# Mutating a minibinder against an Enterococcus GAF domain-containing protein

Target, a GAF domain-containing protein from Enterococcus: MAVNLMLKQRELQALLEQMKIKTQVDFIGIAQNVARPGEPKEIRWVVVSGNLGEDYQKICLRIGHGIAGLVWRTGRPMYEKNIQSQPRRLMDYPIARLEKLDEVIAYPLLINRQVKAVLLIGNRIGNSETSSRLLPFMEQLEQSIEYNGVEKWVAGR

Starting binder: NFLREEAREEFEFAKENDPDFEEEKEELKVMVEFFLRFYEIFGGDEADEEDEELLEMFRAILAEL

In silico complex, binder last:
Amino acid sequence: MAVNLMLKQRELQALLEQMKIKTQVDFIGIAQNVARPGEPKEIRWVVVSGNLGEDYQKICLRIGHGIAGLVWRTGRPMYEKNIQSQPRRLMDYPIARLEKLDEVIAYPLLINRQVKAVLLIGNRIGNSETSSRLLPFMEQLEQSIEYNGVEKWVAGR
Amino acid sequence: NFLREEAREEFEFAKENDPDFEEEKEELKVMVEFFLRFYEIFGGDEADEEDEELLEMFRAILAEL
């Protein structure tokens, strides 16, 4: 596969950098399945911005595990807050533990009712200016069926 | 940073040569729509010339679908 579409990893990296700069959130990441066809899904953070180091690369999730694995399983957005003060959540959410995220929204990219990626936006303790805006933003996304991709599934009837 | 022509050339090449083109096009559409909405809510009015060029390129790609 030698063809490069505009939103390959390099373009996605540049876009995440611009999103982070313009919005002043602390962290943005995209998780994708990197397993070969026929193998169990292996969800990894493939493009990130605002990371504290490179340890996010060590995270490997199965469906239902971690924030990205939970969103992958449900096909629904996820909102979590006060993560750093909840030891169980820190144990369950490796990306929040490693990147010290206290509030996140995670949104599935759905194509034909299949999750193809998970986008995560997160803030650390002390980012009060943008933290007040994450939940309203998620609520606006949930109201827009086009961002969920669901309408594509009804066309086959 | 005028990536519009390169992006269009890559798009047309993929259209003719990539067996996954329709799925990749739909992924691009959904991601660009998400980013445009994200900018509307969070971006404010401080967009610089590079940001506006990137968003204009994404909007042009969406228009061609």

All structures and binding effects described here were computed, not measured.

## Trial 1: F13->R, L28->T and F58->M

All told, the F13->R, L28->T and F58->M variant was predicted to bind more strongly, and it became the working design. The starting binder could not be placed reliably on the target. Now T28, in the binder's second helix, lay against target M6 and L7, while M58, in the third, met target L15. R13, in the first, found no lasting partner. No single mutation could be credited.

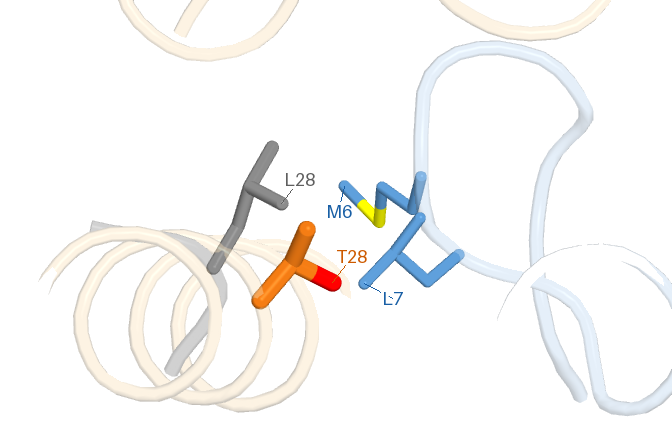
L28->T beside target M6 and L7, with the old side chain gray, the new one orange and target residues blue. Dashes in these pictures mark polar contacts in a single prediction; the description keeps to bonds found in a majority of the models.

## Trial 2: N1->S

At the binder's N-terminus, N1->S left predicted binding about as it was. Neither side chain engaged the target consistently, and the working design kept N1.

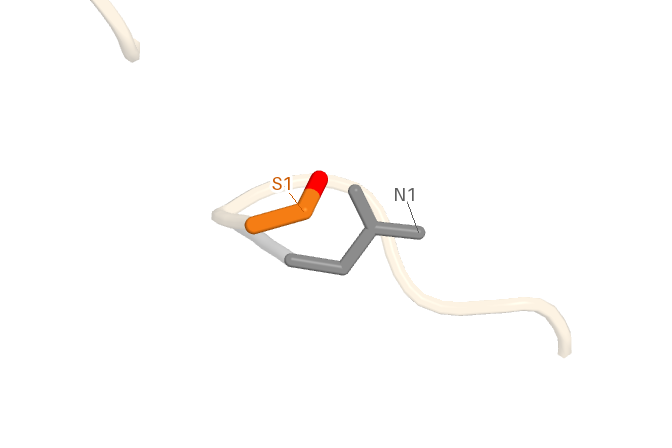
N1->S, with the old binder laid onto the new pose and no target residue near enough to draw.

## Trial 3: E10->L

For predicted binding, E10->L was detrimental and was discarded. This first-helix glutamate had only grazed target N4, yet with leucine the binder's placement became uncertain. So faint a contact did not explain the loss.

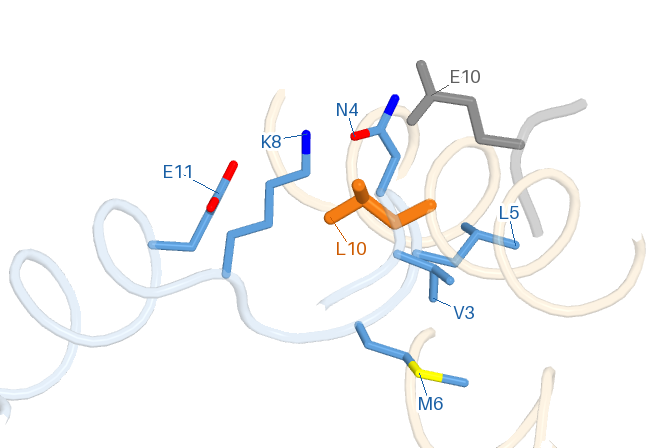
E10->L laid onto the earlier pose, near target N4, K8 and E11.

## Trial 4: R8->K, E24->D and F42->M

With R8->K, E24->D and F42->M applied, predicted binding was roughly maintained, and the working design stayed unchanged. Binder positions 8 and 24 touched the target lightly at most. F42, in the second helix, had reached target T23, R133, L134 and F137, whereas methionine kept only F137. The binder shifted, losing contacts with target I111 and Y107 but gaining others, including a salt bridge from its E10 to target K8. Gains and losses may have cancelled.

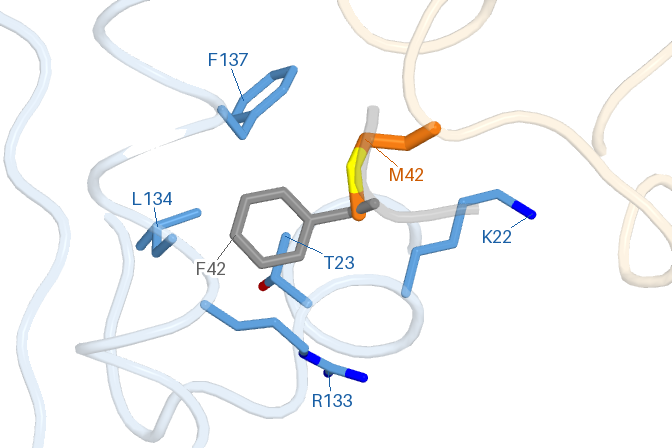
F42->M among target K22, T23, R133, L134 and F137.

## Trial 5: A14->L, F38->W and F42->L

The A14->L, F38->W and F42->L variant was predicted to bind more weakly and was dropped. Binder A14 had no regular partner, but F38, in the second helix, had nestled among target M19, T23, I28, I121 and F137, next to binder F42. No dependable arrangement remained. Enlarging one ring while removing its neighbor may have spoiled the fit.

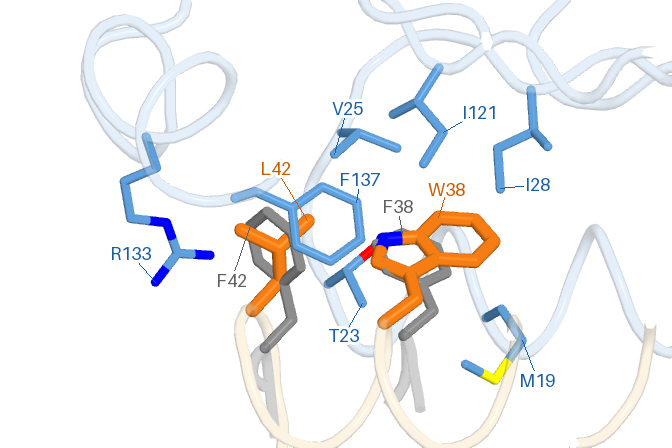
F38->W and F42->L near target M19, T23, R133 and F137.

## Trial 6: E33->Q and L54->F

Together, E33->Q and L54->F strengthened predicted binding and entered the working design. Binder position 33 stayed out of the interface. In the third helix, L54 had contacted target L15, Q18 and M19, while phenylalanine covered A14, L15 and Q18, plausibly a good surface for a broad ring.

The binder also shifted. Its R4 gained a hydrogen bond to the target M6 backbone and a salt bridge to target E11, and its E10 paired with target K8. Some contacts with target Y107, I111 and L119 were lost. Neither mutation was tested alone.

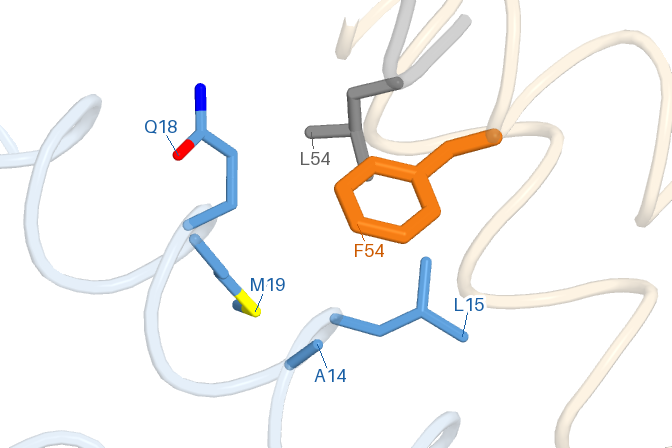
L54->F against target A14, L15, Q18 and M19.

## Trial 7: M31->L

For predicted binding, M31->L was beneficial, and it was carried forward. Methionine at this second-helix position had touched target I30, and leucine added target L12. Its branched, less flexible side chain probably suited this hydrophobic spot better. Elsewhere, binder Y39 gained a hydrogen bond to the target M19 backbone, and binder F42 reached target K22.

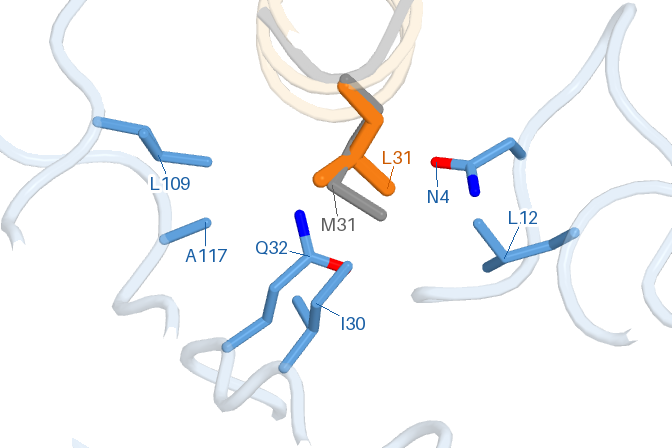
M31->L near target L12, I30 and Q32.

## Trial 8: F38->L

With F38->L applied, predicted binding was sharply reduced, so binder F38 stayed. Its ring had rested against target M19, T23 and F137, and the leucine variant had no credible placement. Since this mutation came alone, it suggested that hydrophobicity was not enough here and that the ring's size and shape mattered.

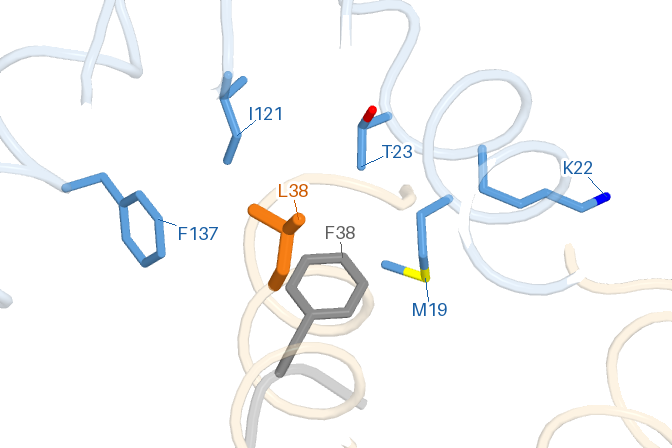
F38->L among target M19, K22, T23 and F137.

## Trial 9: R8->A and A14->F

The R8->A and A14->F variant was predicted to bind far more weakly and was set aside. These first-helix residues had merely brushed target M6 and L5, respectively, yet the variant could not be positioned with confidence. Crowding at binder position 14 was possible, but the contacts offered no clear explanation.

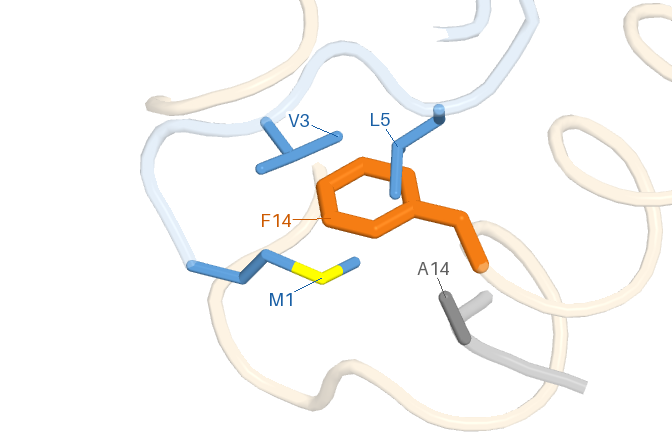
A14->F laid onto the earlier pose, near target M1, V3 and L5.

## Trial 10: E10->A and E24->N

The pair E10->A and E24->N greatly weakened predicted binding and was not kept. Binder E10 had formed a salt bridge with target K8, and binder E24 had leaned on target L5. With both negative charges gone, the binding mode was unresolved. Losing the bridge may have contributed.

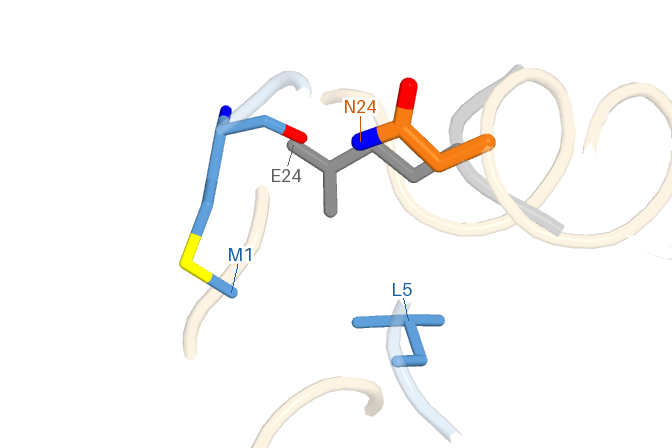
E24->N laid onto the earlier pose, near target M1 and L5.

## Trial 11: E10->R, F38->I and Y39->M

For predicted binding, E10->R, F38->I and Y39->M were jointly detrimental and were rejected. Binder R10 reached target E11 and the M6 backbone, but put a positive charge beside target K8, the glutamate's former partner. In the second helix, I38 kept target M19 and F137 but lost T23. Binder M39 still touched target Q18 and K22 but lacked the hydroxyl with which tyrosine had bonded to the target L15 and M19 backbone. The binder shifted, and its D20 lost a salt bridge to target R36. Any of these losses could have mattered.

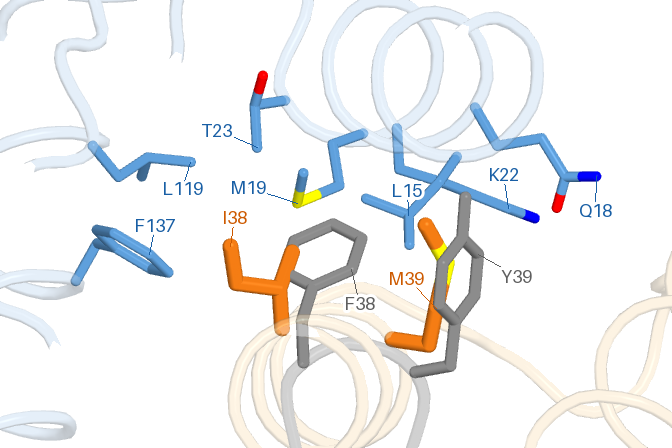
F38->I and Y39->M near target L15, Q18, M19, K22 and F137.

## Trial 12: E23->D, F34->R and F35->Y

With E23->D, F34->R and F35->Y applied, predicted binding fell steeply, and the variant was abandoned. In the binder's second helix, E23 had paired with target K116, F34 had contacted target M19, L109, L119 and L141, and F35 had met target L12, L15, L16 and I30. No trustworthy complex emerged, perhaps because burying a charge or a hydroxyl among such nonpolar residues is costly.

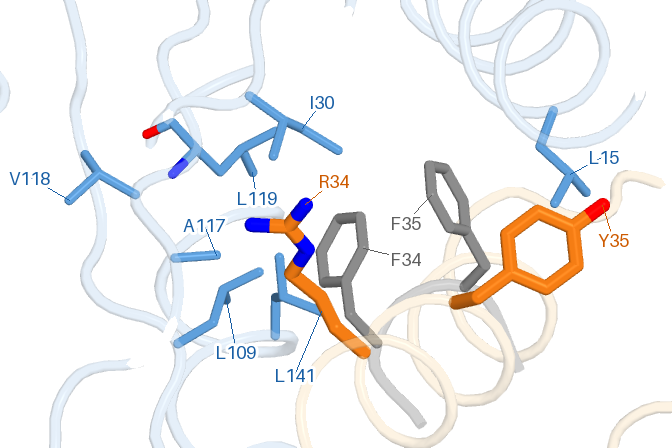
F34->R and F35->Y laid onto the earlier pose, near target L15, I30, L109, L119 and L141.

## Trial 13: E24->Y, F38->E and F42->Y

The E24->Y, F38->E and F42->Y variant was expected to bind much more weakly and was discarded. Binder E24 had touched target L5, while F38 and F42 had shared target T23 and F137. The variant's position was uncertain. Replacing the F38 ring with a charge was a likely cause, though not an isolated one.

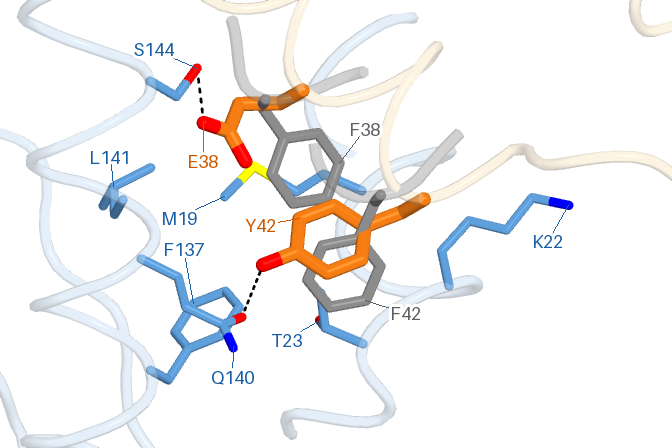
F38->E and F42->Y near target M19, K22, T23 and F137.

## Trial 14: F11->I, F34->M and F42->Q

Combined, F11->I, F34->M and F42->Q severely weakened predicted binding and were dropped. The binder gave up rings that had met the target at L5 and M6 (F11), around L109 and L119 (F34), and around F137 (F42). It no longer docked convincingly, possibly because the replacements covered less hydrophobic surface.

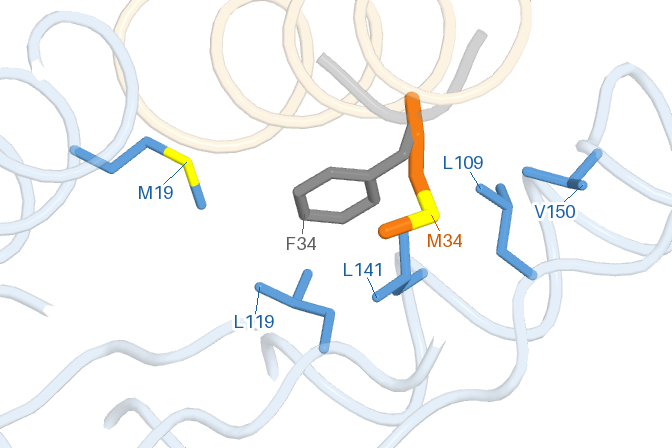
F34->M near target M19, L109, L119 and L141.

## Trial 15: E26->H, F38->Y and L65->E

For predicted binding, E26->H, F38->Y and L65->E were strongly detrimental and were not retained. The binder sat in a different arrangement. Its position 26 traded a salt bridge with target K116 for a hydrogen bond to the target K22 backbone. Y38 lay by target L109 and A117, away from the site phenylalanine had filled, and the terminal E65 lost leucine's faint contact with target M6. Which mutation drove the move was unclear.

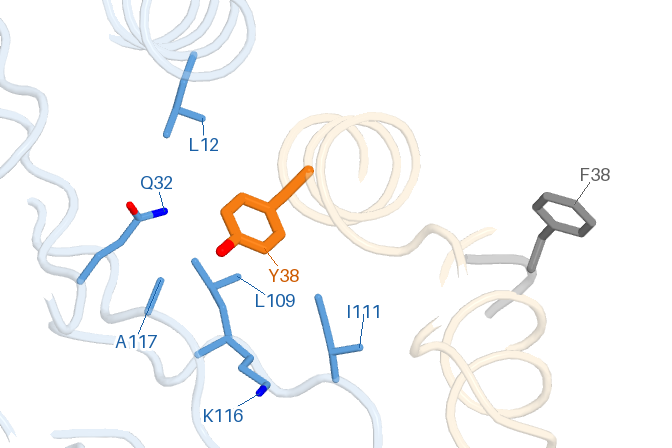
F38->Y near target L109 and A117, with the old binder laid onto the new pose.

## Trial 16: N17->E, E27->D and I41->F

With N17->E, E27->D and I41->F applied, predicted binding was enhanced, giving a new working design. Binder position 17 remained unengaged. In the second helix, D27 kept a backbone hydrogen bond with target Q32 and added a salt bridge to target K116. Binder I41 had touched target F137 and Q140, whereas F41 lay against P136 and F137 and hydrogen-bonded through its backbone to R133. Binder E26 and T28 lost packing against target K116 and N4, respectively. Either the new bridge or the ring could have helped.

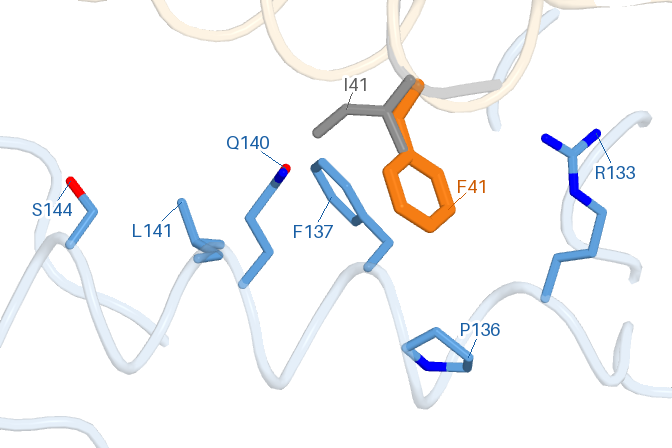
I41->F near target R133, P136, F137 and Q140.

## Trial 17: F11->Y, A14->K and F38->L

The F11->Y, A14->K and F38->L variant was predicted to bind far more weakly and was rejected, with no reliable placement found. Binder F11 had contacted target M6, A14 had skimmed target L5, and F38 had met target M19, K22, T23 and F137. F38->L alone had been very damaging in trial 8, so little could be inferred about the other two.

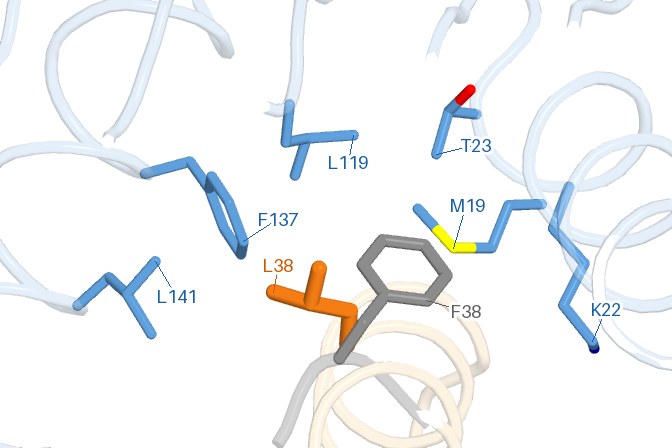
F38->L among target M19, K22, T23 and F137.

## The final design

The best design came from trial 16 and carried the mutations of trials 1, 6, 7 and 16. It had a confidently modelled interface and far stronger predicted binding than the start.

Final binder: NFLREEAREEFERAKEEDPDFEEEKEDTKVLVQFFLRFYEFFGGDEADEEDEEFLEMMRAILAEL

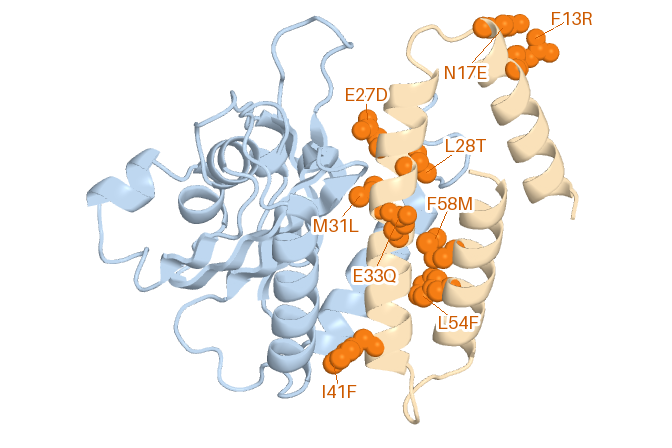
The final complex, with the target pale blue, the binder pale orange and side chains that differ from the start as orange spheres.

## What this target wants from a binder

The predictions favored a hydrophobic, largely aromatic face on the binder's second helix. L31 and F35 covered target L12 and I30, F34 met target L109, L119 and L141, and F38, F41 and F42 gathered around target F137. Binder Y39 added hydrogen bonds to the target backbone, while F54 and M58 on the third helix covered target L15. The clearest single-mutation evidence supported leucine over methionine at binder position 31 and phenylalanine over leucine at 38. Every variant that replaced F38 fared worse.

Around this core, the models favored complementary charges: binder R4 with target E11, E10 with target K8, D20 with target R36, D51 with target K22, and E23, E26 and D27 with target K116.

The predictions argued against replacing binder E10, putting polar groups at 34, 35 or 38, and enlarging A14, although most of that evidence came from combined mutations.